Reshaping a minibinder against a DUF4197 protein

The starting design is a 94-residue minibinder that lays its second and third helices against a DUF4197 domain-containing protein from Gemmatimonadota. All structures here are computed, and each outcome is a prediction about binding rather than a measurement.

Target: MGLSGAAWLMLAQLTSASPAVGAMLEPSAMFTPEWTASDLQHVTQSQQQVQQQVQFDAARFDSVTANTLRGLFEDAVEMGLPTKPLINRALEGSARRMTGERIVRVVRELAAALNEAKGVLGPGSTTDELVAGAEALRAGYDARTVAAVRAARTPGTAVTALMVLTDLARNGVPTGTAREAVTSIAKLPRSDEALLGLQLAVAKNAQRGPGMALDALNRYVRGTIPGSSGLSAPATTDRKPVRPPDS

Starting binder: SLLARANALLDKVTALKKKLENGDGPLKDFKKEANELASEYVALNQEYVQYEQKQGPISDSFPSRLFKEQMKVGLNMIQETLVEILKRLEEMAQ

Modelled complex:
Amino acid sequence: MGLSGAAWLMLAQLTSASPAVGAMLEPSAMFTPEWTASDLQHVTQSQQQVQQQVQFDAARFDSVTANTLRGLFEDAVEMGLPTKPLINRALEGSARRMTGERIVRVVRELAAALNEAKGVLGPGSTTDELVAGAEALRAGYDARTVAAVRAARTPGTAVTALMVLTDLARNGVPTGTAREAVTSIAKLPRSDEALLGLQLAVAKNAQRGPGMALDALNRYVRGTIPGSSGLSAPATTDRKPVRPPDS
Amino acid sequence: SLLARANALLDKVTALKKKLENGDGPLKDFKKEANELASEYVALNQEYVQYEQKQGPISDSFPSRLFKEQMKVGLNMIQETLVEILKRLEEMAQ
Repeated sequence: MGLSGAAWLMLAQLTSASPAVGAMLEPSAMFTPEWTASDLQHVTQSQQQVQQQVQFDAARFDSVTANTLRGLFEDAVEMGLPTKPLINRALEGSARRMTGERIVRVVRELAAALNEAKGVLGPGSTTDELVAGAEALRAGYDARTVAAVRAARTPGTAVTALMVLTDLARNGVPTGTAREAVTSIAKLPRSDEALLGLQLAVAKNAQRGPGMALDALNRYVRGTIPGSSGLSAPATTDRKPVRPPDS
Repeated sequence: SLLARANALLDKVTALKKKLENGDGPLKDFKKEANELASEYVALNQEYVQYEQKQGPISDSFPSRLFKEQMKVGLNMIQETLVEILKRLEEMAQ
């Protein structure tokens, strides 16, 4: 077995008593690390985002724009909103050579969207939840849908569920159908895994058209939720039929 | 791509867990496969960590954030499944 230089170095760093590198055996019998459960539990995954204070680089902007943006960030702090996504949006606008007026406008719009998301998701929401919630609202979901998804994921993070909700709309799934699928799956154990499976199944089939995306969603829900017959009309739908099927 | 590798690895570790639950094969073969998949996981996780470290605050688009979420959840699932497999193999070797 061949050993890549990067994998070998990482493995040696993970063991407390790294063996001497160098096979005493025939060249075809390379030393292969033996992993224990404890070894894998100590592997450093992508950590929770360290709360890095993102510095606003005012030198990237003219003085009027910089002063206006600073005011927007101060207002966001007073409203209990995270400034990191706002600063990032401003820096992105500068990197894309947007005008100062346009940068201020898109930052102000993002601040408003985050504030709306906070009202729907609650004051204890993480930055990532607020960003994901704001994206779902901009994708066309109403506040009640976003709130229902948050509630279905309590306790725990709603980030995955809200991002999947947004991606379903971007792939042409009707928002009512996406709401039902996501809220139903979000209540399951290990729901983040199931939600990302839904996202992949829909995205793969959406390339063939929105009808195929919807078919993929329905198949996935039937296979994932015990006793589900797929997505029927929502229980809160008006009982008066809008379009009854012909026989 | 990192996501395709993560999905492929997740499928492999899931299949191994199922084979182990069914008792389909000698302990030696399970240990060999588990160790090979663990090495793949370590390499994949290191590559993702390096990818994420190269990302600046400017790459915060929805597709980029979705990809990062997919990788974080996927790598966690792989790790948890491999840990469970290895714990069972350690118990069976006693």

Helix 2 and the end of helix 3 meet the target around Trp35 and Leu40, while the earlier part of helix 3 reaches target Met163 and Leu196. Substitutions always refer to the binder, and each variant is compared with the current lead, initially this design.

What happens with p.Phe62Leu, p.Arg65Phe and p.Leu66Val, all in helix 3?

Result: The predicted effect is strongly negative. In the lead, Phe62 rests against target Met163, Thr166, Asp167 and Arg170, Arg65 pairs with target Glu135, and Leu66 packs nearby. Shrinking two side chains and removing a charge could all matter, but the variant cannot be placed reliably, so its contacts are unknown.

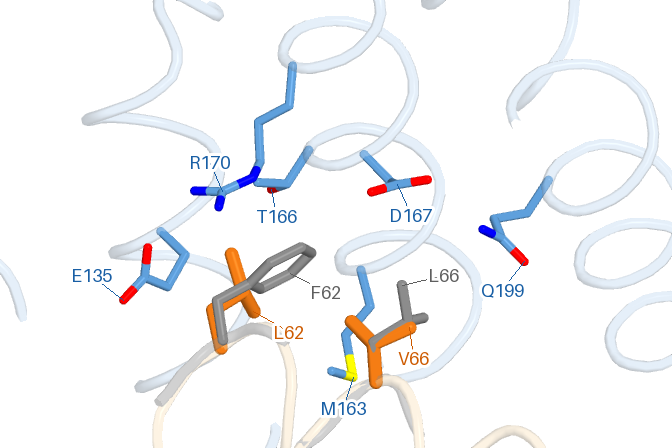
p.Phe62Leu and p.Leu66Val overlaid on the earlier pose near target Met163 and Asp167, with old side chains gray, new ones orange and target residues blue. These views use one predicted model apiece and draw its polar contacts as dashes; the description keeps to bonds found in a majority of the models.

How does p.Asn76Thr in helix 3 fare?

Result: The predicted effect is neutral. Asn76 only grazes target Gln45, whereas threonine hydrogen-bonds to it. An exposed hydrogen bond may gain little over one with water.

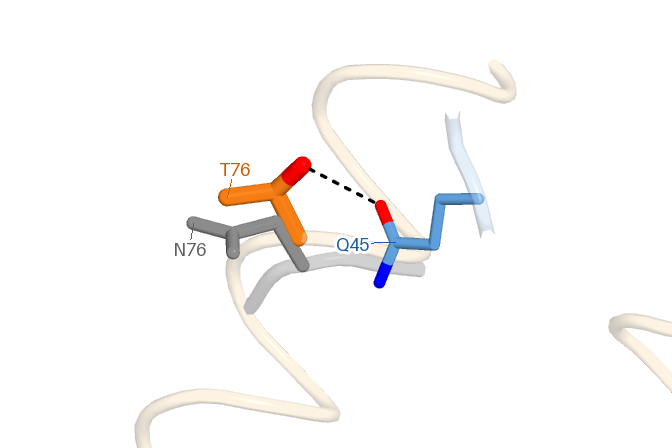
p.Asn76Thr beside target Gln45.

What about p.Tyr48Phe in helix 2, p.Pro57Gly in a loop and p.Glu69Met in helix 3?

Result: The predicted effect is positive, and this becomes the current lead. Met69 keeps glutamate's packing against target Thr160 and Met163 but gives up the hydrogen bond to Thr160. Phe48 loses tyrosine's contact with target Ser46, and Gly57, like the proline, only brushes the target. Binder Val42 and Asn45 gain contacts with target Gln47. Removing a charge beside a methionine may help, but no substitution can be credited separately.

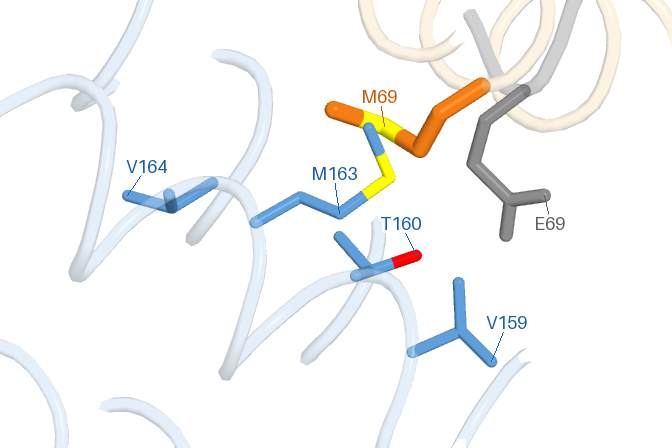
p.Glu69Met near target Thr160 and Met163.

What comes of p.Lys31Ile and p.Tyr41Ala in helix 2, with p.Glu80Arg in helix 3?

Result: On balance, predicted binding is about the same. Position 31 loses its salt bridge to target Glu34, and the small Ala41 lacks tyrosine's contacts with target Leu40 and Thr44. Arg80 trades a salt bridge to target Arg190 for one to Glu193, still leaving a like charge nearby. The pose shifts, and gains may be offsetting losses.

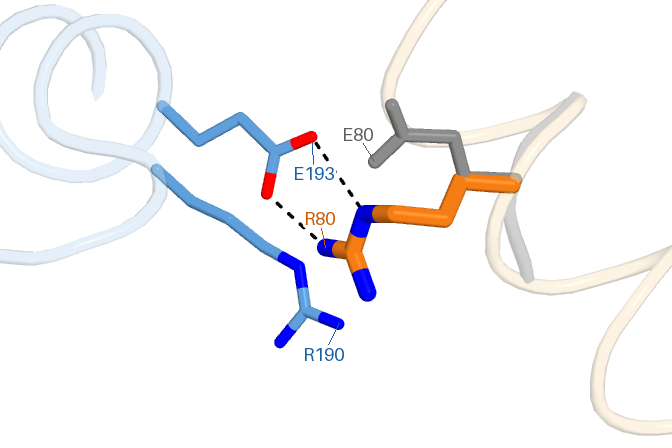
p.Glu80Arg near target Arg190 and Glu193, with the old binder overlaid on the new pose.

What does p.Val49Ile do in helix 2?

Result: It has no appreciable predicted effect. Both side chains lie against target Gln47, and the extra carbon finds no new partner.

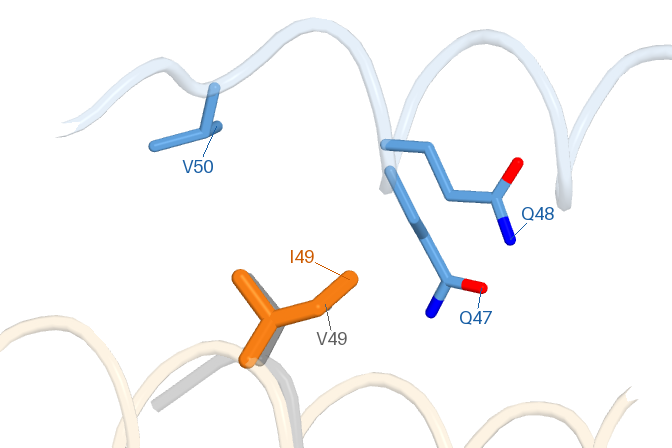
p.Val49Ile beside target Gln47, Gln48 and Val50.

How do p.Met69Arg, p.Gln70Ser and p.Leu82Tyr play out in helix 3?

Result: Together they have a negative predicted effect. Arg69 adds a hydrogen bond to target Thr160 and a salt bridge to Asp192, and Tyr82 reaches target Trp35 as well as Leu40. The shorter Ser70, however, loses the hydrogen bond to target Gln199. The pose moves, and helix 2 loses hydrogen bonds to target Gln47. Those losses may outweigh the additions, though the responsible substitution is unclear.

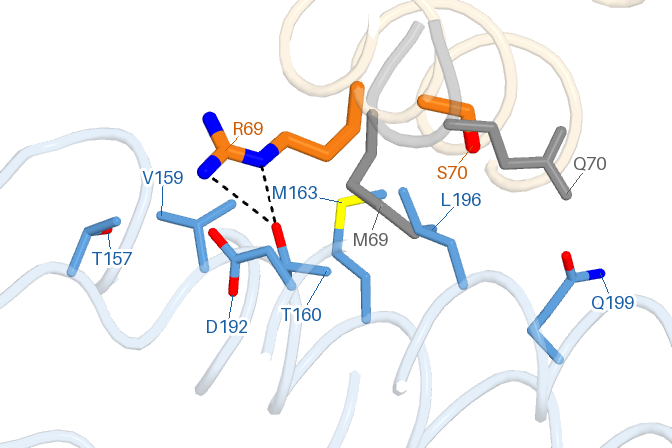
p.Met69Arg and p.Gln70Ser near target Thr160, Asp192 and Gln199.

And p.Glu80Lys on its own?

Result: The prediction is essentially unchanged. Glu80 is attracted by target Arg190 and repelled by Glu193, while lysine holds no lasting contact. Giving up both interactions may roughly cancel out.

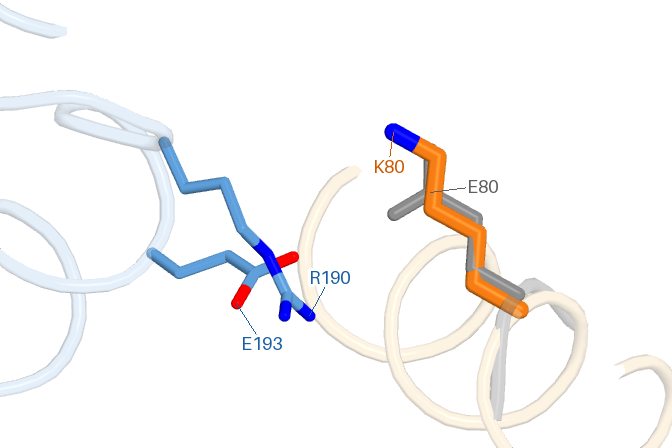
p.Glu80Lys near target Arg190 and Glu193.

What follows from p.Phe62Ile alone?

Result: The predicted effect is large and negative. Isoleucine keeps none of the ring's contacts with target Met163, Thr166, Asp167 and Arg170. The binder shifts, separating its Arg65 from target Glu135 and its Leu66 from target Asp167. Both side chains are hydrophobic, so the ring's reach and flat shape are probably what count.

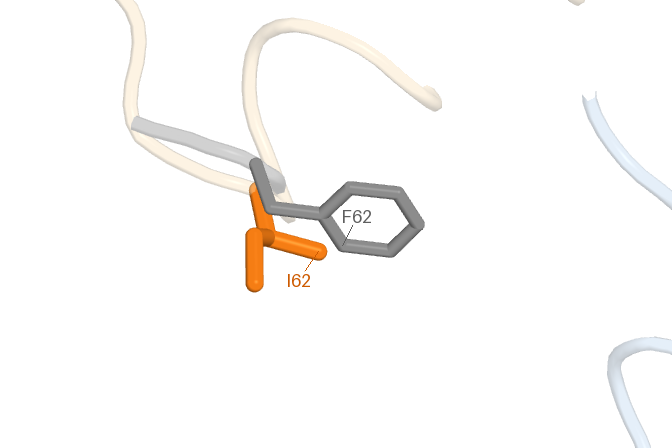
p.Phe62Ile with the old binder overlaid on the new pose and no target residue close enough to draw.

What if p.Val42Ile in helix 2 joins p.Phe62Val and p.Glu90Gln in helix 3?

Result: This combination is sharply negative in the prediction. Ile42 keeps valine's contacts and adds target Leu40, but Val62 loses touch with the target, and Gln90 drops glutamate's contacts with target Thr36 and Ala37. The pose shifts, breaking the bridge from binder Arg65 to target Glu135. The resemblance to p.Phe62Ile suggests that the missing ring is the main cause.

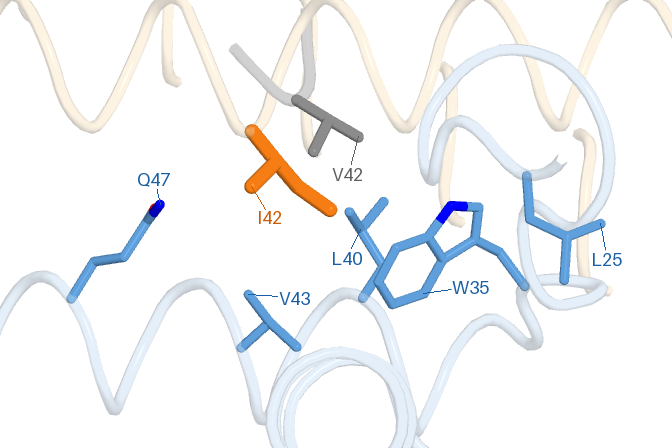
p.Val42Ile near target Trp35, Leu40 and Val43.

Where does p.Gln79Leu in helix 3 take the design?

Result: With a positive predicted effect, it becomes the current lead. Gln79 packs against target Thr44, while leucine touches both Thr44 and Leu40. Binder Ala38 also regains contact with target Leu40. A nonpolar side chain probably suits this spot because it covers the target's leucine without burying an amide.

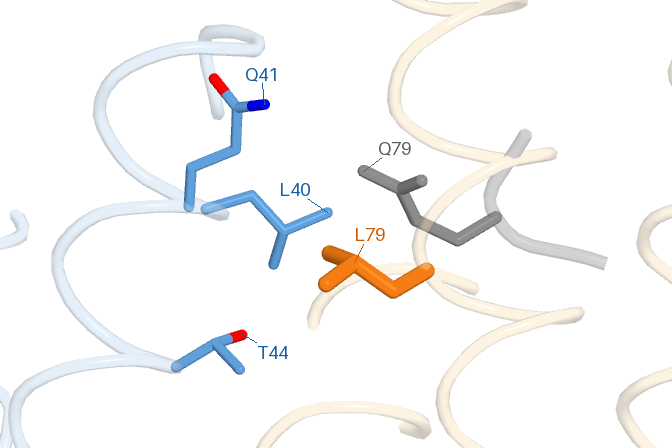
p.Gln79Leu beside target Leu40, Gln41 and Thr44.

How about p.Lys31Asn and p.Ala38Ser in helix 2, plus p.Met69Asn in helix 3?

Result: The net predicted effect is neutral. Asn31 loses the salt bridge to target Glu34, and Ser38 fits against target Trp35 and Leu40 as alanine does. Asn69 still touches target Met163 and hydrogen-bonds to Thr160 where methionine packs, suggesting room for a polar residue.

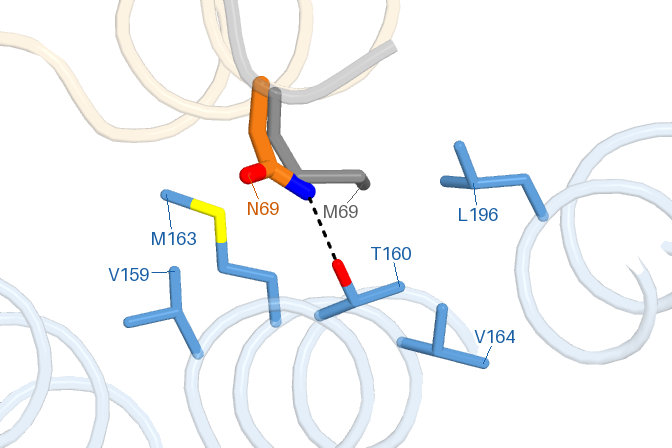
p.Met69Asn near target Thr160 and Met163.

What does p.Met69His do by itself?

Result: Predicted binding holds level. Histidine retains the packing against target Thr160 and Met163, adds Val159 and hydrogen-bonds to Thr160. Binder Val49 and Val73 each lose a contact, perhaps cancelling the benefit.

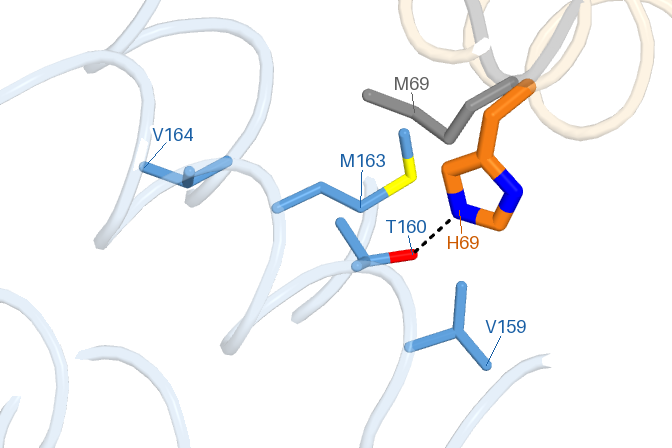
p.Met69His near target Val159, Thr160 and Met163.

What is the effect of p.Ser39Thr in helix 2?

Result: Little changes in the prediction. Both side chains carry a hydroxyl and hydrogen-bond to target Trp35. A new salt bridge between binder Glu84 and target Arg190 brings no evident advantage.

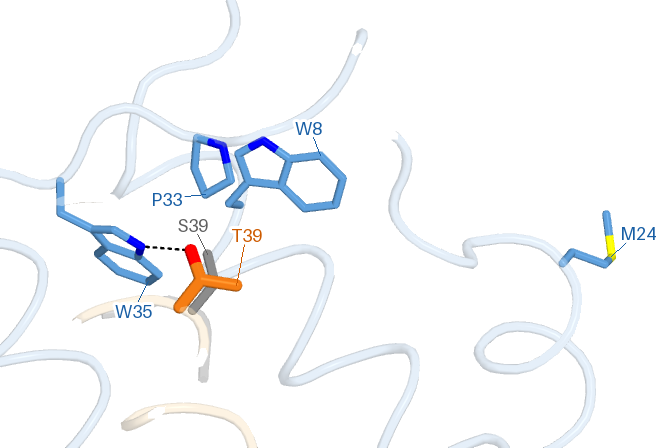
p.Ser39Thr near target Pro33 and Trp35.

How does p.Glu40Gln in helix 2 compare?

Result: Its predicted effect is negligible. Neither side chain engages the target consistently, so the charge probably matters little here.

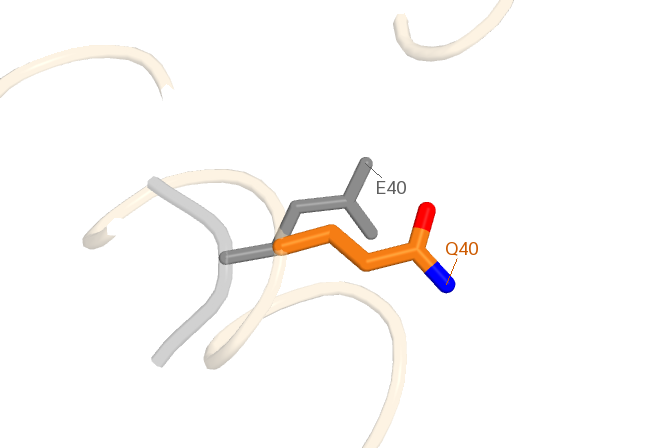
p.Glu40Gln, with no target residue close enough to draw.

The best design overall carries p.Tyr48Phe, p.Pro57Gly, p.Glu69Met and p.Gln79Leu. It is predicted to bind better than the start, and its interface is modelled with confidence.

Final binder: SLLARANALLDKVTALKKKLENGDGPLKDFKKEANELASEYVALNQEFVQYEQKQGGISDSFPSRLFKMQMKVGLNMILETLVEILKRLEEMAQ

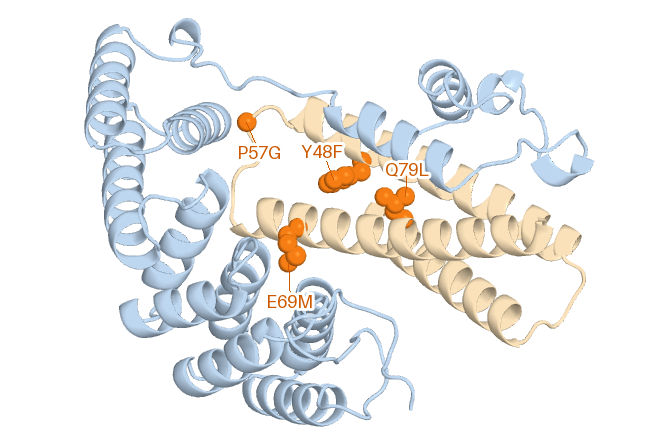
The final complex, with the target pale blue, the binder pale orange and side chains that differ from the start as orange spheres.

The predictions favor a binder that covers two patches. At target Met163, Thr166, Asp167 and Arg170, they favor phenylalanine at binder position 62, flanked by Arg65 pairing with target Glu135, Leu66 packing alongside and Gln70 hydrogen-bonding to target Gln199. Those neighbors are never varied singly, so their importance is less certain. Position 69 accepts uncharged methionine, histidine or, in combination, asparagine.

Around target Trp35 and Leu40, the predictions favor leucine over glutamine at binder position 79, amid nonpolar Ala38, Val42, Leu82 and Leu86, with serine or threonine at 39 supplying a hydrogen bond. They argue most strongly against a smaller aliphatic side chain at 62, and show no clear reward for changing the charge at 40 or 80.